Minibinder mutations against a bacterial aldehyde-activating protein

Target sequence: MTKAYSGSCHCGSVRFKAEVDLAQGTSRCNCSICTKSRFWKAVIASDAFTLTAGEDQIGQYRFGSETIIHCFCTRCGVKPFGRVEMGEHGSFVAINVACLDQLSPEDFSALPIAYENGREDDWDNAPIPTAYL

Starting minibinder, 85 residues: GEEEEDEEEEEEREERELILFIPRLFFQYPEHMDSKFRDQKLSPKERKEELEKFFRKMFKKALRYFKKYKNLQLAKDFAKDFLNR

Predicted complex (target, then binder):
Amino acid sequence: MTKAYSGSCHCGSVRFKAEVDLAQGTSRCNCSICTKSRFWKAVIASDAFTLTAGEDQIGQYRFGSETIIHCFCTRCGVKPFGRVEMGEHGSFVAINVACLDQLSPEDFSALPIAYENGREDDWDNAPIPTAYL
Amino acid sequence: GEEEEDEEEEEEREERELILFIPRLFFQYPEHMDSKFRDQKLSPKERKEELEKFFRKMFKKALRYFKKYKNLQLAKDFAKDFLNR
């Protein structure tokens, strides 16, 4: 069921709201950007995402094809979300599930996680190991 | 009838899930996507354009596949298989 959540970076300068069904799944990937930024993702359409504070405190990072905008708080360094534009197919936001403010440790632990092997471009097999993701 | 309307509502829900599934594959840094364009001597702008074309094609084909077979898991598998090409 889709629910409304509030999320934030660590210092609170960047805040957002997101309508998401976390039971549909989240993901963690072993590729370098996801590993280094600790990007535990849930993807939503951009119209389900609202930045409620801190637009001027958001740094943007792009690399490679520069299609994805990785957004981080310039004050504390935490990455609360990333953005992508898909032209006529729409705009999307991947929120960092770790940045959601309404979840207990038990709630976080119960979320379904798909582990993905982006490092090797292997979409058929989950990576091994996954404990560090 | 009401049965047909219920099936249409379920299909619409599944289609929305597929539409969110495809960009989820994007937010990773897939070696596949970089390797597809690595040797083409493309500028960053040209690489972005080619990647966007690739994903538009994947969206279009995965959605068409879903509409034809009415099976969400098969359409998700098709999208992942598209990346493995």

The site was a set of target strands bearing Lys41, Val43, Val84, Met86 and Phe92, flanked by loops around Ser65 and Trp123. The binder's first helix lay across the strands, with its third and fourth helices on either side. All structures and outcomes here were predicted by a model, without experimental testing.

The first mutant combined Ile19Lys and Pro23Leu in the first helix. Both original residues touched target Phe92, and the proline also met target Val43. Predicted affinity decreased sharply, and the binder could not be placed reliably. A charge or extra bulk may have disrupted this hydrophobic patch.

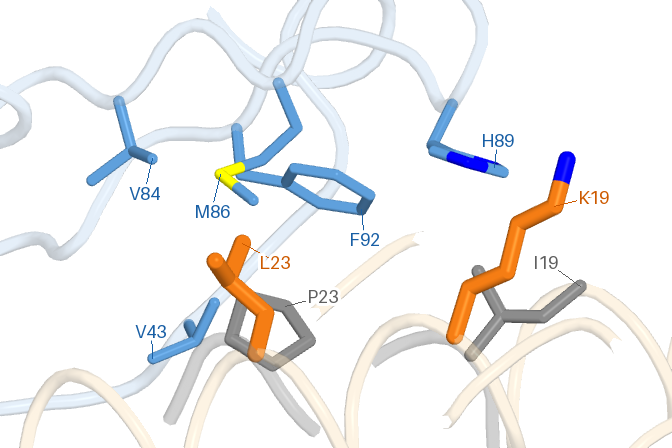
Ile19Lys and Pro23Leu near target Val43 and Phe92, with old side chains gray, new ones orange and target residues blue. The close-ups each come from a single predicted structure, whose polar contacts are dashed; the text follows the consensus of the predictions, so the two can differ.

Tyr29Lys replaced a binder loop residue that rested against target Phe63. It was predicted to impair binding. The binding position became uncertain, perhaps because lysine lacks the ring's broad packing surface.

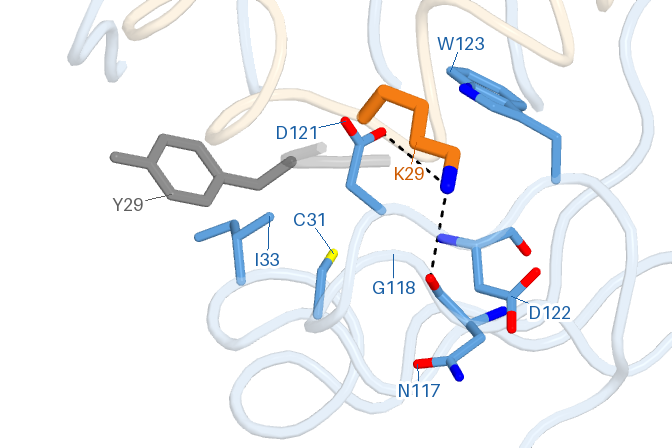
Tyr29Lys with target Gly118, Asp121 and Trp123.

Leu20Lys and Phe26His came next. The leucine contacted target Ile44, Ala45 and Phe92, and the phenylalanine target Met86. Predicted affinity fell steeply. No dependable complex emerged, plausibly because both mutations put polar groups against nonpolar surface.

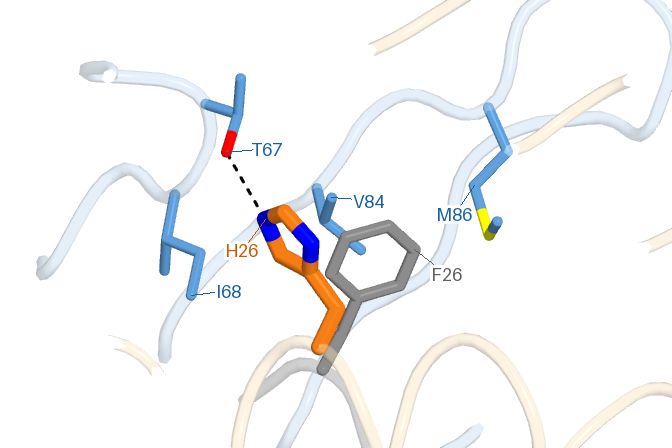
Phe26His with target Ile68, Val84 and Met86.

Leu20Arg changed the same leucine alone and was predicted to impair binding severely. The model found no convincing arrangement, suggesting that a charge was poorly tolerated beside target Ile44 and Phe92.

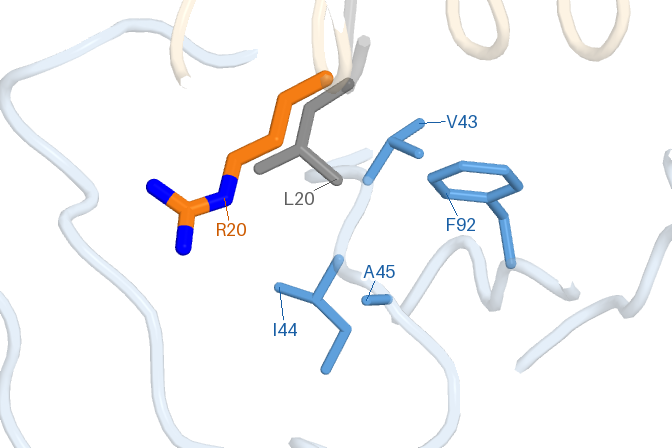
Leu20Arg with target Ile44, Ala45 and Phe92.

Phe27Met was paired with His32Phe. Binder Phe27 filled a pocket lined by target Lys41, Val43, Ile68, Val84, Ala94 and their neighbors, while binder His32 touched target Asp121. A large decrease in predicted affinity followed, with no trustworthy structure. Removing the ring from the pocket was a likely cause, although the mutations were not separated here.

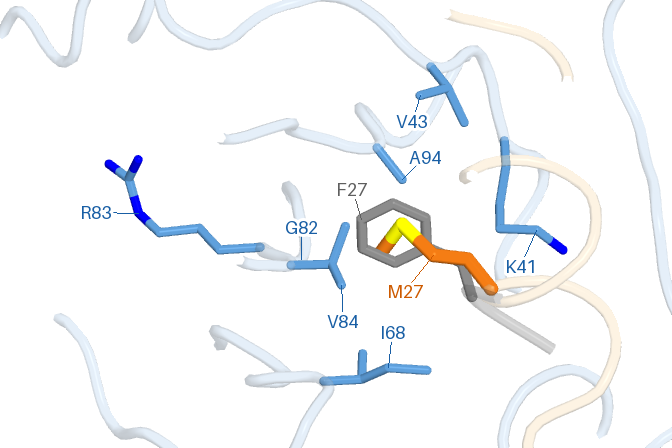
Phe27Met among target Lys41, Val43, Ile68 and Val84.

Leu83Arg altered a fourth-helix residue lying against target Trp123. Predicted binding was much weaker, and the binder's placement was unresolved. Arginine probably made a poor substitute for a compact hydrophobic partner of the indole ring.

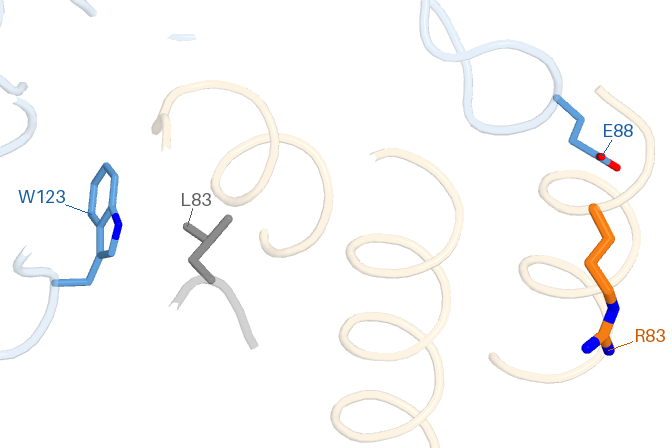
Leu83Arg overlaid on the earlier design's pose, with target Glu88 and Trp123.

The next mutant carried His32Tyr, Ser35Glu and Arg56Asp. Binder His32 touched target Asp121, Ser35 had no persistent partner, and Arg56 lay against target His89. Predicted affinity increased, making this the best design so far. Tyr32 also reached target Trp123, while Glu35 stayed unengaged. Asp56 hydrogen-bonded to target His89 despite the nearby negative charge of target Glu88, which gained a salt bridge to binder Lys60. These polar contacts may have helped, but no mutation could be credited individually.

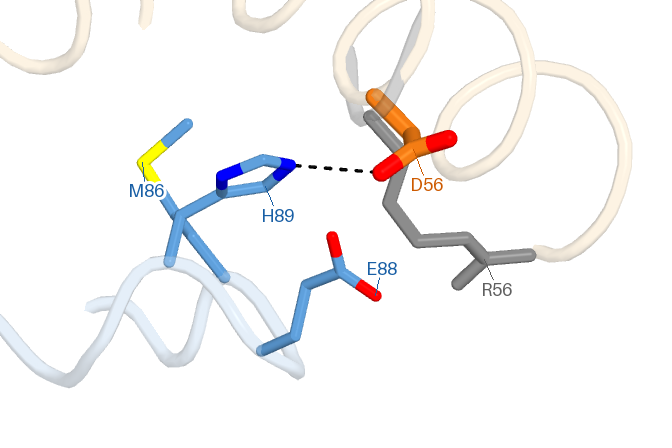
Arg56Asp with target Met86, Glu88 and His89.

On that background, Phe26Ile, Phe27Tyr and Lys60Arg changed the contact with target Met86, the pocket residue and the new salt bridge, respectively. Together they were predicted to impair binding. Ile26 still met target Met86, but Tyr27 traded contacts including target Val43 for Phe39 and His70, and Arg60 lost the bridge. Either the added hydroxyl in the pocket or the missing charge pair could have been costly.

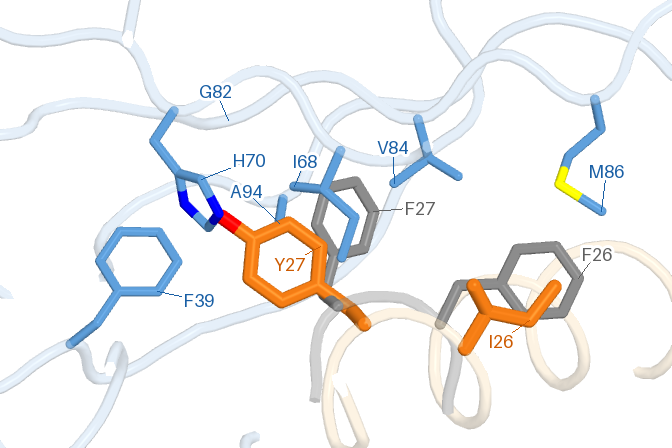
Phe26Ile and Phe27Tyr with target Phe39, His70, Val84 and Met86.

Tyr29His, Phe59Tyr and Leu83Ile were tried together. Binder Tyr29 only grazed target Phe63, Phe59 contacted target Met86, His89 and Phe92, and Leu83 met target Trp123. Predicted affinity decreased. His29 hydrogen-bonded to target Asp121 and Ile83 kept its partner, but Tyr59 lost target Phe92, and binder Arg24 lost its salt bridge to target Glu116. The losses may have outweighed the new bond.

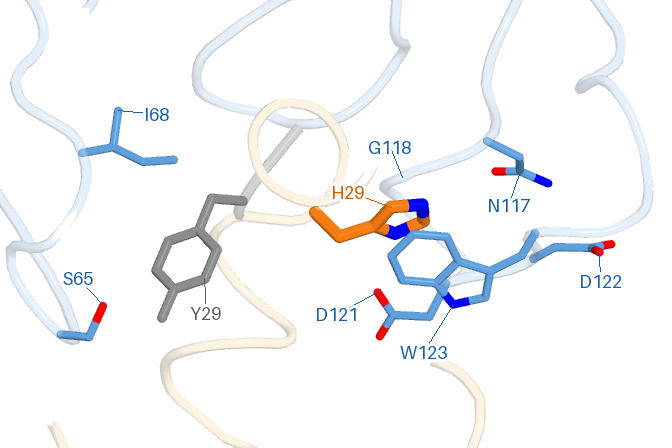
Tyr29His with target Gly118, Asp121 and Trp123.

Gln28Ser shortened a first-helix residue that touched target Cys29 and Trp123 and hydrogen-bonded to target Glu116. It was predicted to improve binding and joined the best design so far. Serine kept those interactions and added a hydrogen bond to target Lys41, while binder Phe27 regained contact with target Phe92. A small hydroxyl side chain apparently suited this polar spot beside the pocket.

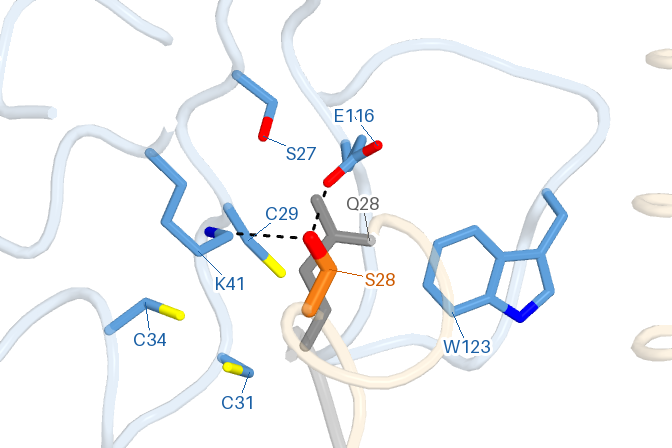
Gln28Ser with target Cys29, Lys41, Glu116 and Trp123.

Leu20Lys, Arg24Ala and Leu25Met followed. Binder Leu20 touched target Ile44 and Phe92, Arg24 touched target Ser27 and Val43 and paired with Glu116, and Leu25 met target Trp123. The predicted decrease in affinity was large. Met25 held its contact, but Lys20 lost target Ile44 and Ala24 retained only target Val43. Sacrificing both hydrophobic packing and a salt bridge probably explained the drop.

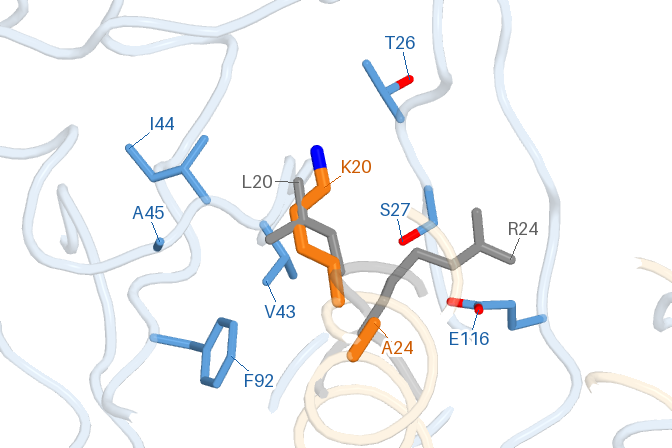
Leu20Lys and Arg24Ala with target Val43, Ile44, Phe92 and Glu116.

Tyr29His returned with Leu83Ala. By now the tyrosine lay against target Gly118, Asp121 and Trp123, the last shared with the leucine. This pair was predicted to impair binding. His29 again bonded to target Asp121 and Ala83 still reached target Trp123, but binder Ser28 lost contact with that tryptophan and Asn84 lost its bond to the tryptophan's backbone. Smaller side chains may have loosened the fit there.

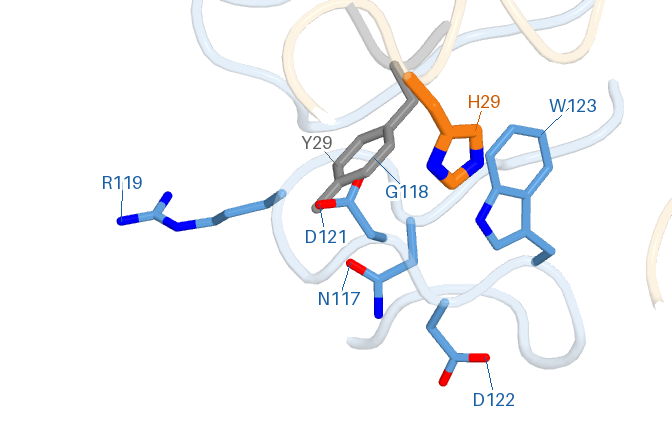
Tyr29His with target Asn117, Gly118, Asp121 and Trp123.

Phe27Met then changed the pocket residue alone, and predicted affinity decreased. Methionine stayed in the pocket but no longer reached target Val43, Gly82, Phe92 or Val93. Its flexible chain seemed to fill the space less completely than the flat ring.

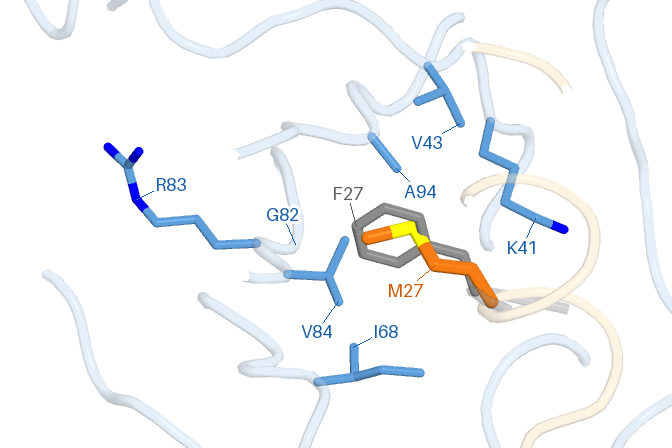
Phe27Met with target Lys41, Val43, Ile68 and Ala94.

Asn84Arg replaced a binder residue that touched target Trp123 and hydrogen-bonded to its backbone and to target Asp124. Predicted affinity was essentially unchanged, and the mutation was not kept. A salt bridge to target Asp124 perhaps offset the lost contacts.

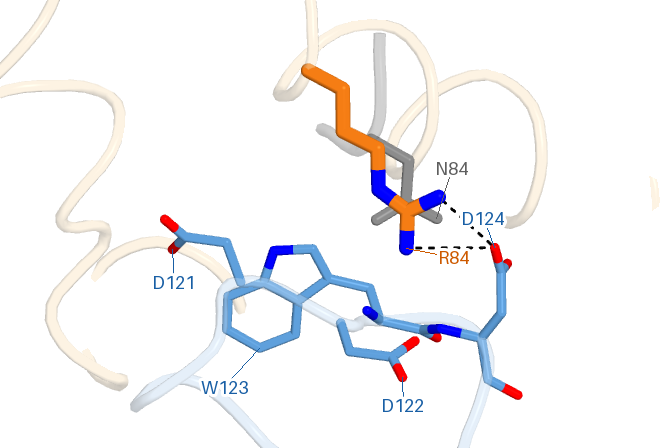
Asn84Arg with target Trp123 and Asp124.

Leu83Glu put an acid in place of the leucine beside target Trp123. It was predicted to impair binding greatly, leaving no reliable model of the complex. With the arginine result, this suggested that neither charge could replace the nonpolar contact.

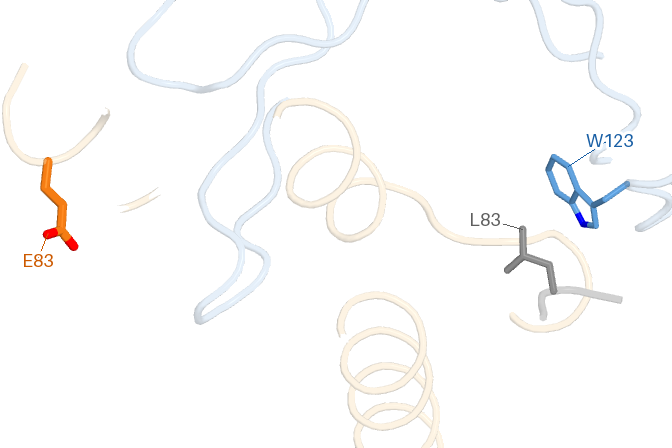
Leu83Glu overlaid on the earlier design's pose, with target Trp123.

Tyr29Lys and Asn84Ser changed two binder residues contacting the target's Trp123 loop. Predicted affinity went down. Lys29 formed a salt bridge with target Asp121 but lost target Gly118, and Ser84 made only glancing contact. The charge pair apparently did not repay the lost ring and hydrogen bonds.

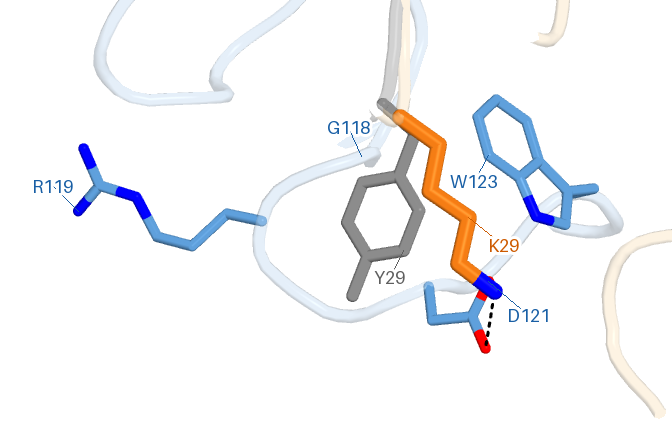
Tyr29Lys with target Gly118, Asp121 and Trp123.

Glu17Gln and Pro44Val involved the edges of the interface, where binder Glu17 touched target Gln24 and Pro44 had no lasting contact. Predicted affinity increased, and both entered the best design so far. Gln17 hydrogen-bonded to target Gln24, and Val44, in the third helix, rested against target Ser65 and Glu66. Either addition could have accounted for the gain.

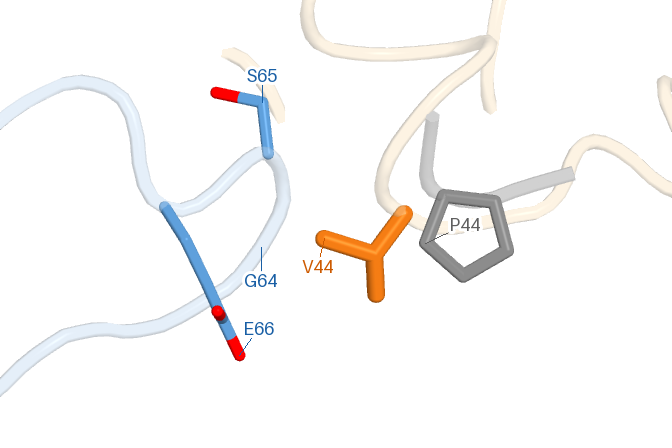
Pro44Val with target Gly64, Ser65 and Glu66.

Phe27Met, Arg47Ile and Leu83Ala replaced the pocket ring and the partners of target Ser65 and Trp123, respectively. Predicted affinity dropped heavily, and the binder had no well-defined position. Weakening the pocket and both flanks at once was the likely reason.

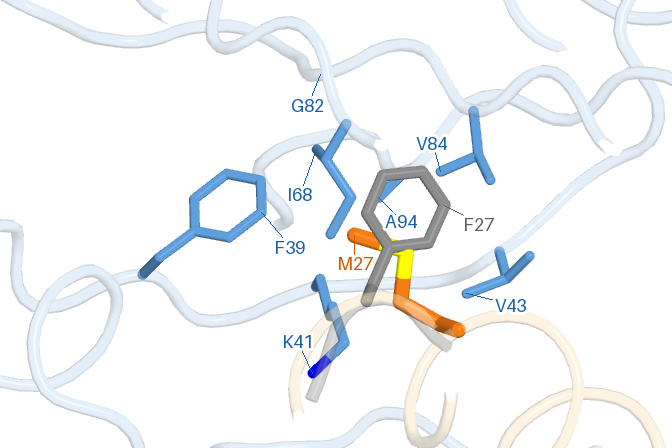
Phe27Met with target Lys41, Val43, Ile68 and Val84.

Tyr29Lys, Arg47Ile and Asn84Ser were also combined. Binder Tyr29 now only brushed target Asp121 and Trp123, Arg47 touched target Ser65, and Asn84 retained its hydrogen bonds. The mutant was predicted to impair binding. Lys29 again paired with target Asp121, but Ile47 and Ser84 scarcely reached the target, which may have cost more than the salt bridge supplied.

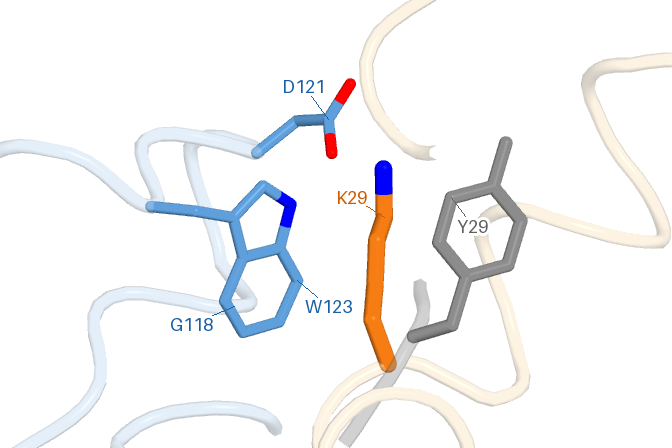
Tyr29Lys with target Gly118, Asp121 and Trp123.

The best design overall carried Glu17Gln, Gln28Ser, His32Tyr, Ser35Glu, Pro44Val and Arg56Asp. Its predicted affinity was far above that of the starting design, and its interface was modelled with confidence.

Final sequence: GEEEEDEEEEEEREERQLILFIPRLFFSYPEYMDEKFRDQKLSVKERKEELEKFFDKMFKKALRYFKKYKNLQLAKDFAKDFLNR

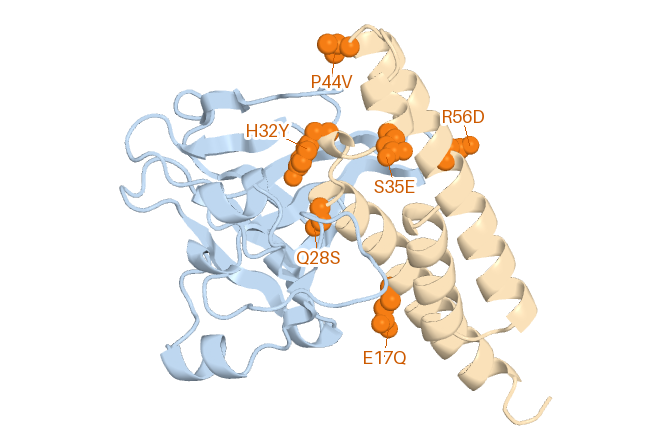
The final complex, with the target pale blue, the binder pale orange and the mutated side chains as orange spheres.

Overall, the predictions favored a hydrophobic center on the binder: Phe27 in the pocket by target Val43 and Val84, Leu20 against target Ile44 and Phe92, and Leu83 on target Trp123. Binder Ile19, Pro23, Phe26 and Phe59 completed this surface, though they were changed only in combinations. Around it, the predictions favored a small hydrogen-bonding residue at binder position 28, facing target Lys41 and Glu116, and tyrosine at 29, while position 84 accepted asparagine or arginine. The best design also kept salt bridges from binder Arg24 and Lys60 to target Glu116 and Glu88, and added edge contacts through binder Gln17, Val44 and Asp56, whose individual contributions remained unknown. The predictions argued against charges at binder positions 20 and 83, methionine at 27, and exchanging Tyr29 for lysine or histidine to gain a bond with target Asp121.